# Fitting a minibinder to a fungal glutaredoxin

The target is a fungal glutaredoxin: MFRPHMMLRSGLAGARRMLSTEMKSALDSAVSSAPVVLFMKGTPEQPQCGFSRNTIQILGYQGVDPKKFAAYNVLEDPELRNGIKEYSSWPTIPQLYINKEFIGGHDIVVSMSESGELADLLEKEDVLVEE

The starting design is an 86-residue minibinder: QSFRDAALRLLREALRYLDGEVDSEELERFYEEAASEEGIPEEKRRFFSSIYRLAASREKFRADRDDVLQIKEEFEELIEFLERNQ

Co-folded model of the target and the binder:
Amino acid sequence: MFRPHMMLRSGLAGARRMLSTEMKSALDSAVSSAPVVLFMKGTPEQPQCGFSRNTIQILGYQGVDPKKFAAYNVLEDPELRNGIKEYSSWPTIPQLYINKEFIGGHDIVVSMSESGELADLLEKEDVLVEE
Amino acid sequence: QSFRDAALRLLREALRYLDGEVDSEELERFYEEAASEEGIPEEKRRFFSSIYRLAASREKFRADRDDVLQIKEEFEELIEFLERNQ
């Protein structure tokens, strides 16, 4: 339930917010559901777009522990699909979160993978499978 | 609202670029204009750079047709979302 705490400045224009209080709370819960969270088109077993498929493949190659990973299929909920874009200020799917922090979409994940930054981050956050 | 209007202008120009109606130099000018817009929170400026980078990647990587269509679909849906939530 949205808290009707009267904030004079936030109500000035009567403008419609893109992200409801209920949706923000749901997204906060989703990004907290695992150390590594991916919002994607389809599922890890059946990705529904090339970008989501490539992102899943990169995470698998890097060795992300399946027990520390959760995926959300935005095709099941159009409000989720658009809500996560406002939540992250990122206009496309997929979207990767690590320990509640938005990391980026497909292009960022690819760039970080190529530079080694993704591997460093995943190791630092202790989300890789143990050898 | 300045963010919403700038985002819509950039999204529409990006779609024209993906359709081959404008060149990369024109798309870059729209991006730079959006990125210089005053009063936009730093976190929201990420929308502009990501839209530009995603559209421009078509030339860099010879994106296949399905990749281009998927980017267009996301931009079209975001346009509808922004227009609907005035």
């Amino acid at each position: 339930m949205f808290r009707p705490h009267m904030m004079l400045r936030s109500g000035l224009a009567g403008a419609r917010r893109m992200l409801s209080t209920e949706m923000k709370s749901a997204l906060d819960s989703a990004v907290s559901s695992a150390p590594v969270v991916l919002f994607m088109k389809g599922t890890p077993e059946q990705p529904q777009c090339g970008f989501s498929r490539n992102t899943i493949q990169i995470l698998g190659y890097q060795g992300v522990d399946p027990k520390k990973f959760a995926a959300y299929n935005v095709l099941e909920d159009p409000e989720l699909r658009n809500g996560i874009k406002e939540y992250s200020s990122w206009p496309t799917i997929p979207q990767l979160y690590i320990n509640k922090e938005f990391i980026g979409g497909h292009d960022i994940v690819v760039s970080m993978s190529e530079s080694g930054e993704l591997a460093d981050l995943l190791e630092k956050e202790d989300v890789l499978v143990e050898e | 609202q300045s963010f919403r209007d700038a985002a819509l202008r950039l999204l529409r120009e990006a779609l024209r670029y993906l359709d081959g109606e404008v060149d990369s130099e024109e798309l870059e000018r729209f991006y730079e204009e959006a990125a210089s817009e005053e009063g936009i929170p730093e976190e929201k400026r990420r929308f502009f750079s990501s839209i530009y980078r995603l559209a421009a990647s078509r030339e860099k990587f010879r994106a296949d047709r399905d990749d281009v269509l998927q980017i267009k679909e996301e931009f079209e849906e975001l346009i509808e979302f922004l227009e609907r939530n005035q």

The site on the target includes a positively charged cluster (Lys41, Arg81 and Lys85), a loop running from Ser89 to Ile93, and nearby helices bearing Phe51 and Asp107. The binder faces it with helices 3 and 4.

All structures and binding effects described here are computed predictions, not laboratory measurements. Each mutant is built on the running best and compared with it.

## Helix 4 and the target's loop

Would p.Leu78Tyr, which replaces a helix 4 leucine resting on the target's Pro91, make the binder better? Probably not; predicted binding looks about the same, so the starting design stays. The tyrosine lies against the target's Lys85 instead, and the binder's Arg46 loses a hydrogen bond, so gains and losses may cancel.

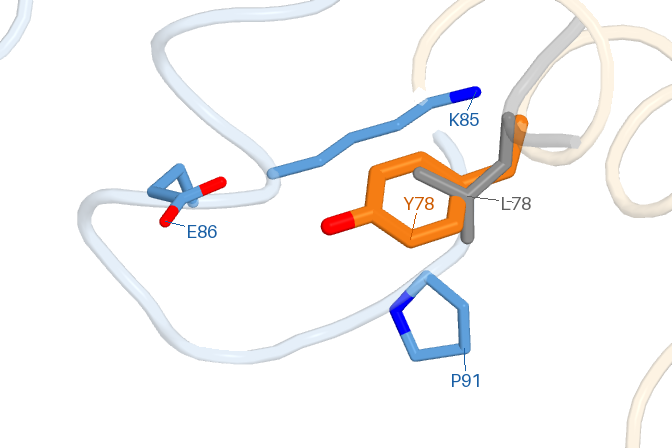
The p.Leu78Tyr change, with the old side chain gray, the new one orange, and target residues Lys85, Glu86 and Pro91 blue. Here and below, any dashes link polar atoms that lie close in one sampled model; only those that persist from model to model count as bonds in the text.

Does p.Phe81Ile, which removes a helix 4 ring touching the target's Met18 and Asn82, cost affinity? Yes, predicted affinity falls. The mutant cannot be placed reliably on the target, perhaps because isoleucine lacks the ring's reach.

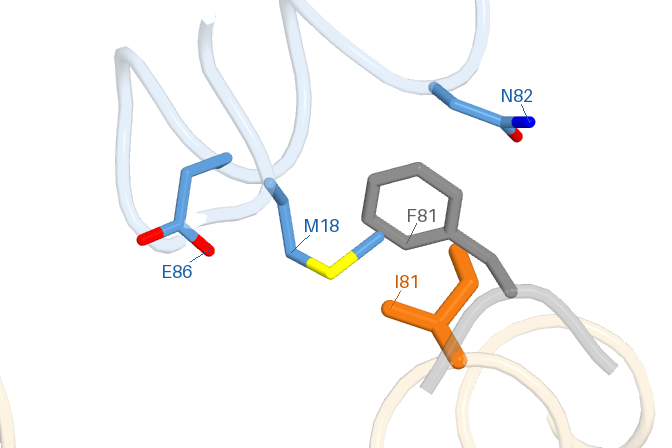
The p.Phe81Ile change beside target residues Met18, Asn82 and Glu86.

In helix 3, Glu43 grazes the target's Ser89, while Arg46 hydrogen-bonds to its Ser88 backbone and touches its Trp90 and Phe102. The binder's last residue, Gln86, has no lasting contact. Is p.Glu43Thr + p.Arg46Phe + p.Phe81Val + p.Gln86Leu, which also removes the ring at 81, better, worse or the same? Worse, the prediction says. No dependable complex emerges, and the blame cannot be assigned to one change.

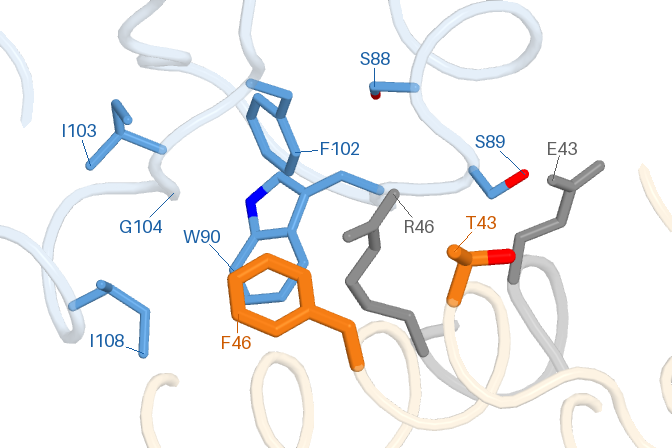
The p.Arg46Phe and p.Glu43Thr changes near target residues Ser88, Ser89, Trp90 and Phe102.

## The basic cluster and its surroundings

Glu74, in helix 4, forms salt bridges with the target's Lys41, Arg81 and Lys85 and leans on its Thr92. Would p.Glu74Phe improve the binder? Probably not; the prediction is worse, with no clear binding arrangement. A neutral ring presumably leaves those positive charges without their partner.

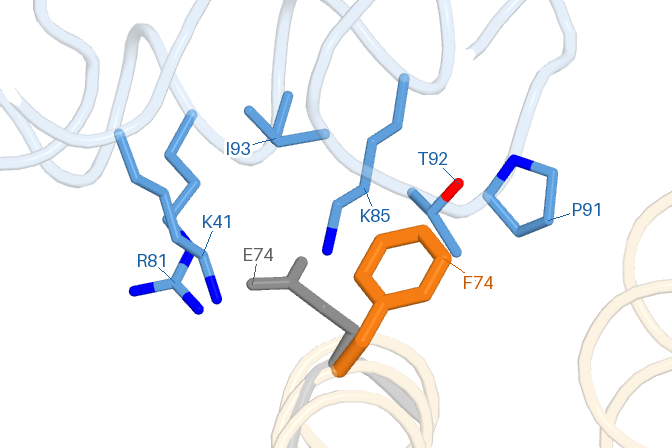
The p.Glu74Phe mutant overlaid on the earlier pose, with target residues Lys41, Arg81 and Lys85.

Does p.Glu74His, which puts a polar ring in place of those same salt bridges, lose affinity? Yes, it is expected to, and its placement is uncertain. Histidine can form hydrogen bonds, but polarity without negative charge seems insufficient here.

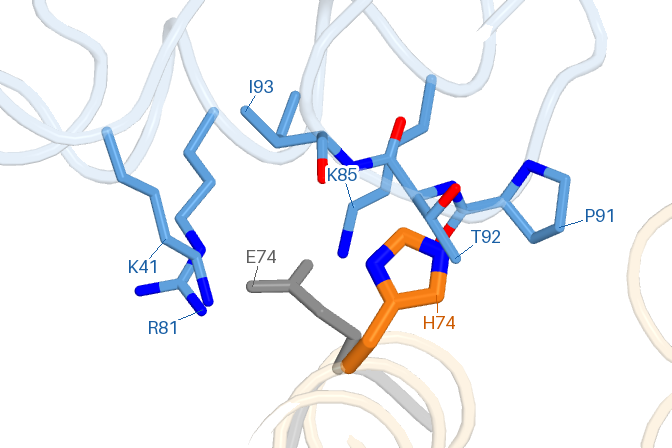
The p.Glu74His mutant overlaid on the earlier pose, with target residues Lys41, Arg81 and Lys85.

Phe47 and Leu54 of helix 3 cover the target's Pro91, along with its Ser89 and Thr92 respectively. From helix 4, Asp67 meets the target's Phe51, and Phe81 its Met18 and Asn82. How does p.Phe47Ala + p.Leu54Phe + p.Asp67Ser + p.Phe81Met compare with the running best? It is predicted to be worse. Lost cover over the loop is one possible cause, but there is no trustworthy structure to check.

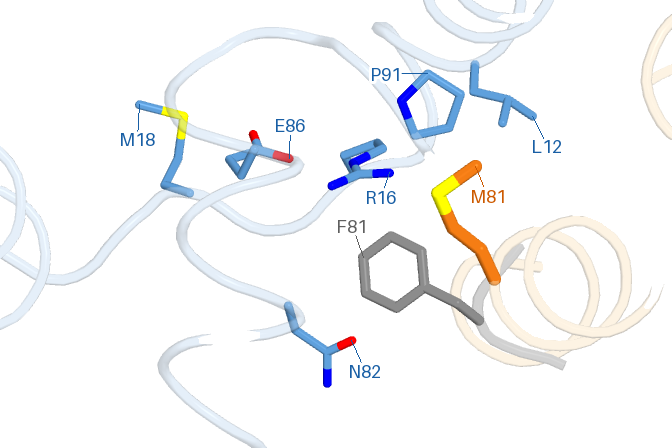
The p.Phe81Met change near target residues Met18, Asn82 and Glu86.

Arg53 in helix 3 pairs with the target's Asp107, and Glu77 in helix 4 engages its Arg81 and Asn82. Ala35, in helix 2, has no regular partner. Would p.Ala35Leu + p.Arg53Tyr + p.Glu77Asp + p.Phe81Ile help? Probably not; modelled binding is worse and the placement unresolved. The change at 81 is already harmful alone, so the others' effects are unknown.

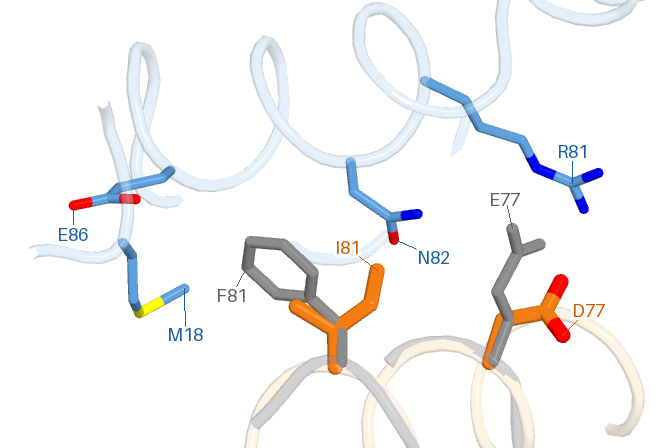
The p.Phe81Ile and p.Glu77Asp changes overlaid on the earlier pose, with target residues Met18, Arg81 and Asn82.

Does p.Glu74Leu, which swaps the acid facing the basic cluster for a hydrocarbon of similar size, weaken binding? Yes, in the prediction, which finds no convincing fit. Filling the space apparently cannot substitute for charge.

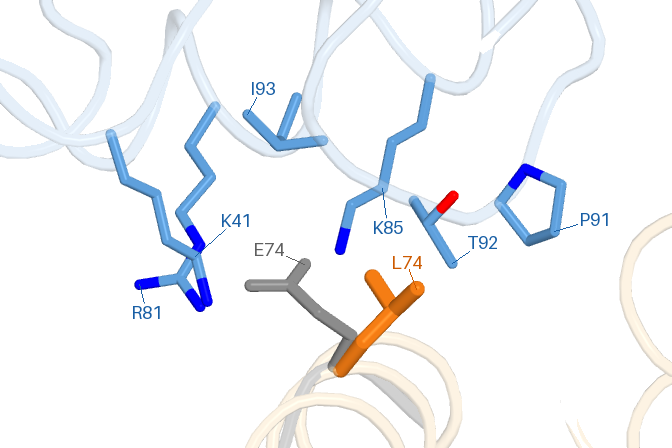
The p.Glu74Leu mutant overlaid on the earlier pose, with target residues Lys41, Arg81 and Lys85.

In helix 3, Ser50 touches the target's Trp90 and Pro91, while Phe61 makes no consistent contact. In helix 4, Glu74 faces the cluster and Leu78 the target's Pro91. Is p.Ser50Asn + p.Phe61Tyr + p.Glu74Asp + p.Leu78Met better, worse or the same? Better, as computed, and it becomes the running best.

Asp74 keeps the salt bridges to the target's Lys41 and Lys85, gives up Arg81, and adds hydrogen bonds to Lys85 and the Ile93 backbone. Asn50 bonds to the target's Ser89 backbone, Tyr61 brushes its Asp107, and Met78 settles against its Lys85, which now also pairs with the binder's Glu77. Keeping the charge while adding hydrogen bonds may explain the gain, though no single change can claim it.

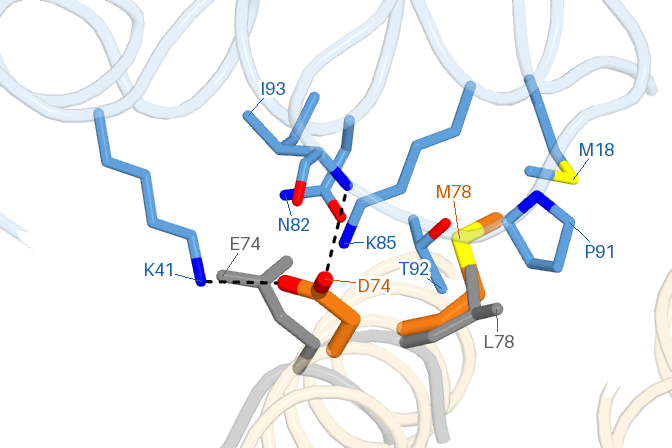
The p.Glu74Asp and p.Leu78Met changes among target residues Lys41, Lys85, Pro91 and Ile93.

Would p.Asp74Thr, replacing the aspartate that now links the target's lysines and Ile93 backbone, make the binder better? Probably not; the prediction is far worse, with no reliable docking. A hydroxyl is likely a poor stand-in for a carboxylate.

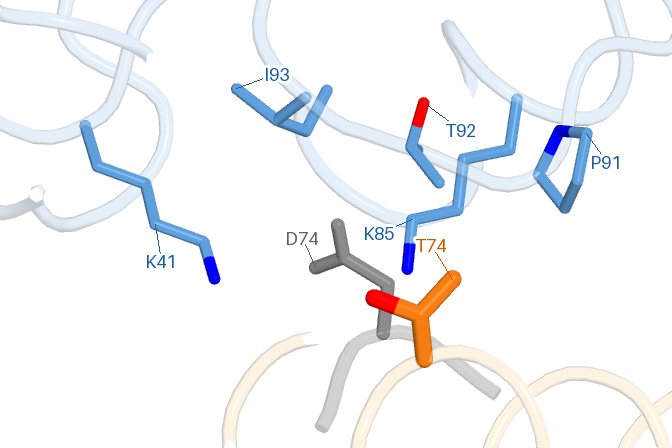
The p.Asp74Thr change with target residues Lys41, Lys85 and Ile93.

Does p.Glu77Arg, at an acid bridging the target's Arg81 and Lys85, lose affinity? Yes, the predicted loss is large. The complex is poorly defined, plausibly because reversing the charge turns attraction into repulsion.

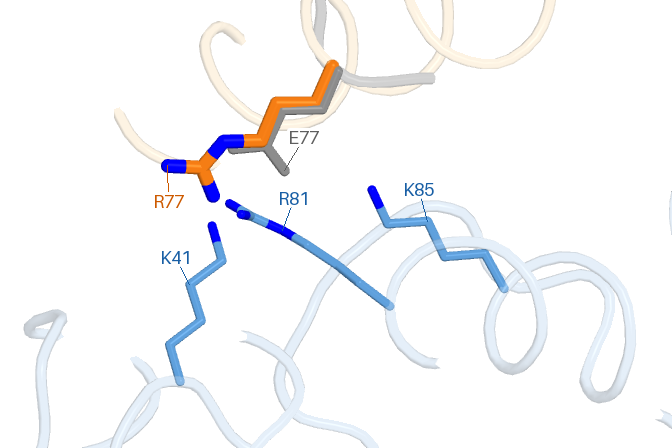
The p.Glu77Arg mutant overlaid on the earlier pose, with target residues Lys41, Arg81 and Lys85.

## Around the target's Trp90 and Cys49

Is p.Met78Tyr, at a methionine lying against the target's Lys85, better, worse or the same? Far better in the prediction, and it is carried forward. The binder shifts, and Tyr78 touches the target's Lys85, Ser89, Trp90 and Pro91. Arg46 gains contact with the target's Trp90 and Ile108, and Asn50 bonds to its Thr92, while some packing by the binder's Leu54, Phe75 and Phe81 is lost.

Tyrosine here made no clear difference in the starting design. Its value therefore seems to depend on one or more of the changes at 50, 61 and 74, which may let the ring reach the loop.

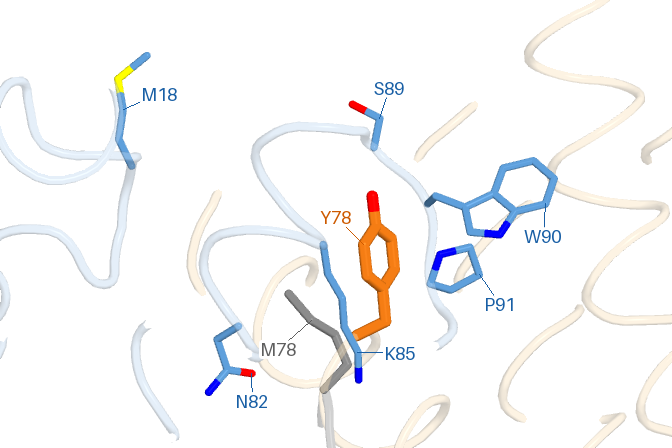
The p.Met78Tyr change with target residues Lys85, Ser89, Trp90 and Pro91.

Gln70, in helix 4, hydrogen-bonds to the target's Lys41 and touches its Cys49. Would p.Gln70His improve predicted binding? Probably, yes, and this mutant becomes the running best. Histidine retains those contacts, lies against Lys41 and adds a hydrogen bond to the target's Gln48 backbone. Elsewhere, the binder's Ser57 meets the target's Phe51, while Ile51 and Leu54 of helix 3 lose loop contacts. The ring may offer similar polar chemistry with more packing surface.

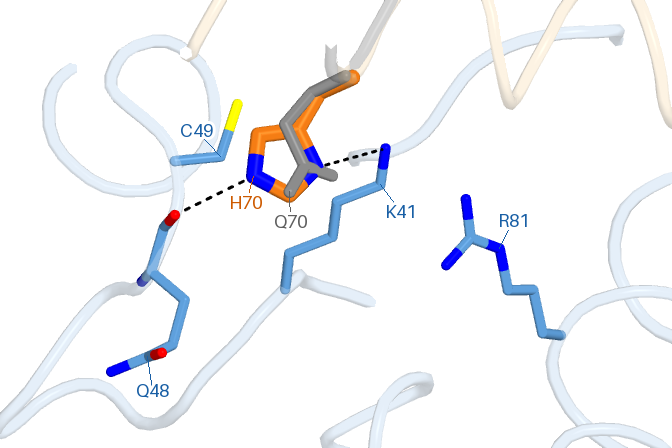
The p.Gln70His change with target residues Lys41, Gln48 and Cys49.

## Across helices 3 and 4

Asp74 now pairs with the whole basic cluster and still bonds to the target's Ile93 backbone. Does p.Asp74Ala cost affinity? Yes, computed affinity drops steeply. No credible complex remains, suggesting that the improved interface still depends on this acid.

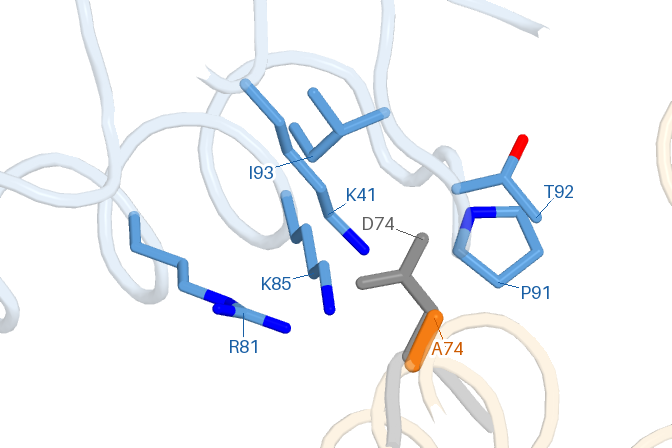
The p.Asp74Ala mutant overlaid on the earlier pose, with target residues Lys41, Arg81, Lys85 and Ile93.

The binder's Arg46 rests on the target's Trp90 and Ile108. In helix 4, Glu73 pairs with the target's Arg81, Glu77 with its Arg81 and Lys85, and Arg84 has no stable partner. Is p.Arg46Val + p.Glu73Ala + p.Glu77Ala + p.Arg84Val better, worse or the same? Far worse, as modelled. The binder sits differently: Val46 only skims the target's Phe102 and Ile103, Ala77 grazes its Pro91, and Ala73 and Val84 hold nothing. Lost salt bridges are a likely cause, though their effect is not isolated.

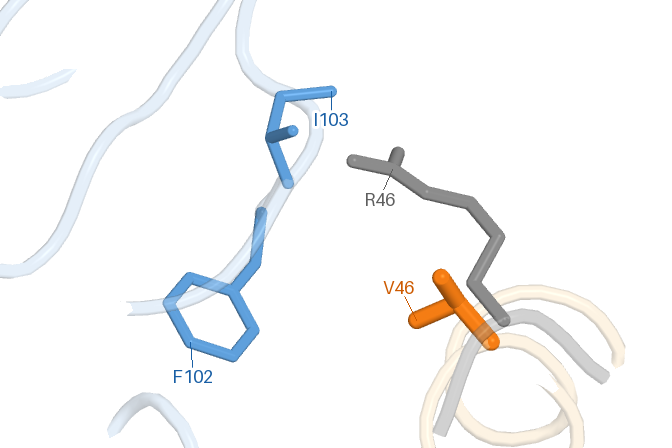
The p.Arg46Val change near target residues Phe102 and Ile103, with the old binder overlaid on the new pose.

By now the binder's Asn50 bonds to the target's Thr92 and Asp107, and Tyr61 touches its Phe51, His106 and Asp107. Asp74 holds the cluster and Tyr78 the loop. Would restoring their starting residues, p.Asn50Ser + p.Tyr61Phe + p.Asp74Glu + p.Tyr78Leu, help? Probably not; predicted binding is far worse.

The binder shifts, Ser50 lacks the hydrogen bonds, Phe61 disengages, and Leu78 touches only the target's Pro91. Glu74 still makes the salt bridges, so charge pairing alone appears insufficient.

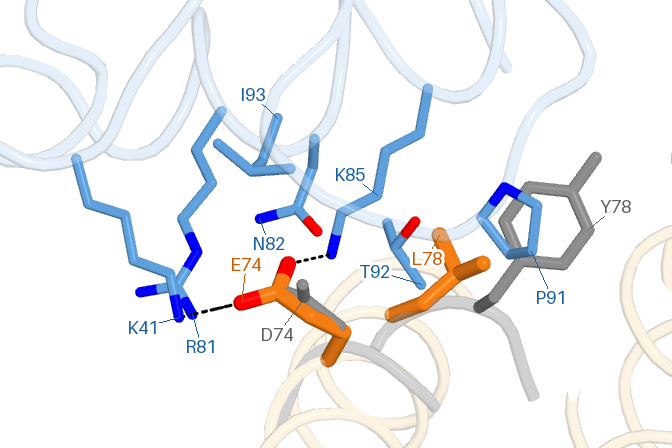
The p.Asp74Glu and p.Tyr78Leu changes with target residues Lys41, Arg81, Lys85 and Pro91.

In helix 4, Asp67 bonds to the target's Gly50 backbone and touches its Phe51, while Glu80 has no lasting contact. Does p.Asn50Ser + p.Asp67Pro + p.Glu77Asp + p.Glu80Val, which also alters the binder's hydrogen-bonding Asn50 and salt-bridging Glu77, lose affinity? Yes, a large loss is predicted. Asp77 keeps its salt bridges, but Ser50 and Pro67 make only packing contacts. The missing hydrogen bonds may be responsible, and proline could also strain the helix.

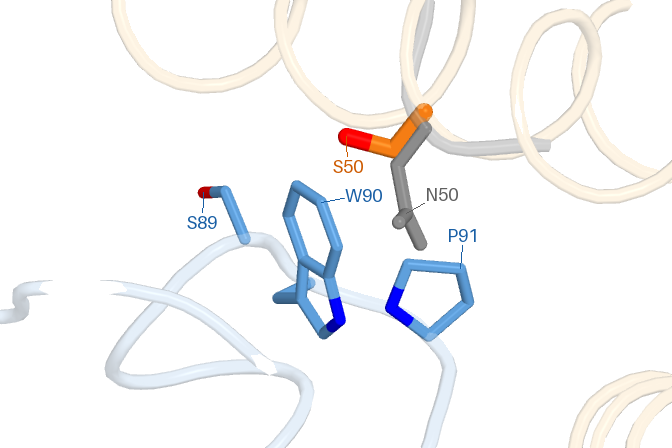
The p.Asn50Ser change near target residues Ser89, Trp90 and Pro91, with the old binder overlaid on the new pose.

## The whole interface

The best design overall carries p.Ser50Asn + p.Phe61Tyr + p.Gln70His + p.Glu74Asp + p.Leu78Tyr. It is predicted to bind far better than the start, with a confidently modelled interface.

Its sequence is: QSFRDAALRLLREALRYLDGEVDSEELERFYEEAASEEGIPEEKRRFFSNIYRLAASREKYRADRDDVLHIKEDFEEYIEFLERNQ

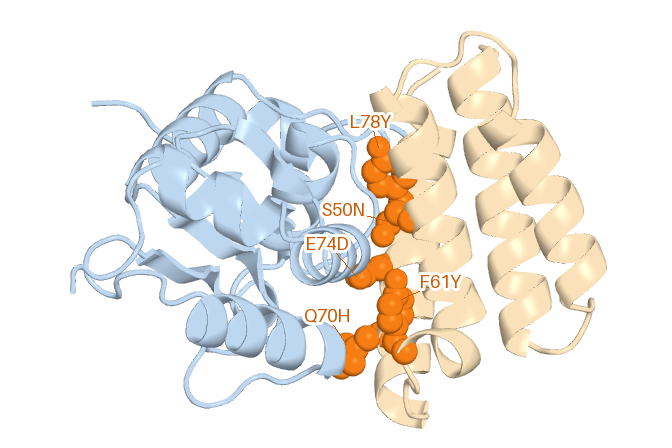
The final complex, with the target pale blue, the binder pale orange, and side chains that differ from the start as orange spheres.

Above all, the predictions favor an acidic face on helix 4, with Glu73, Asp74 and Glu77 opposite the target's basic cluster. Position 74 needs a carboxylate, and the best design uses aspartate. In that setting, they favor tyrosine at 78, spanning the target's Lys85, Trp90 and Pro91, and histidine at 70, hydrogen-bonding to its Lys41 and Gln48.

The favored design also sets Asn50, Arg53 and Tyr61 around the target's Asp107, Arg46 and Phe47 along its loop, and Asp67 by its Gly50, although these positions were changed only in groups. The predictions argue against a neutral residue at 74, a positive charge at 77 and, at least in the starting design, trading the ring at 81 for a smaller branched side chain.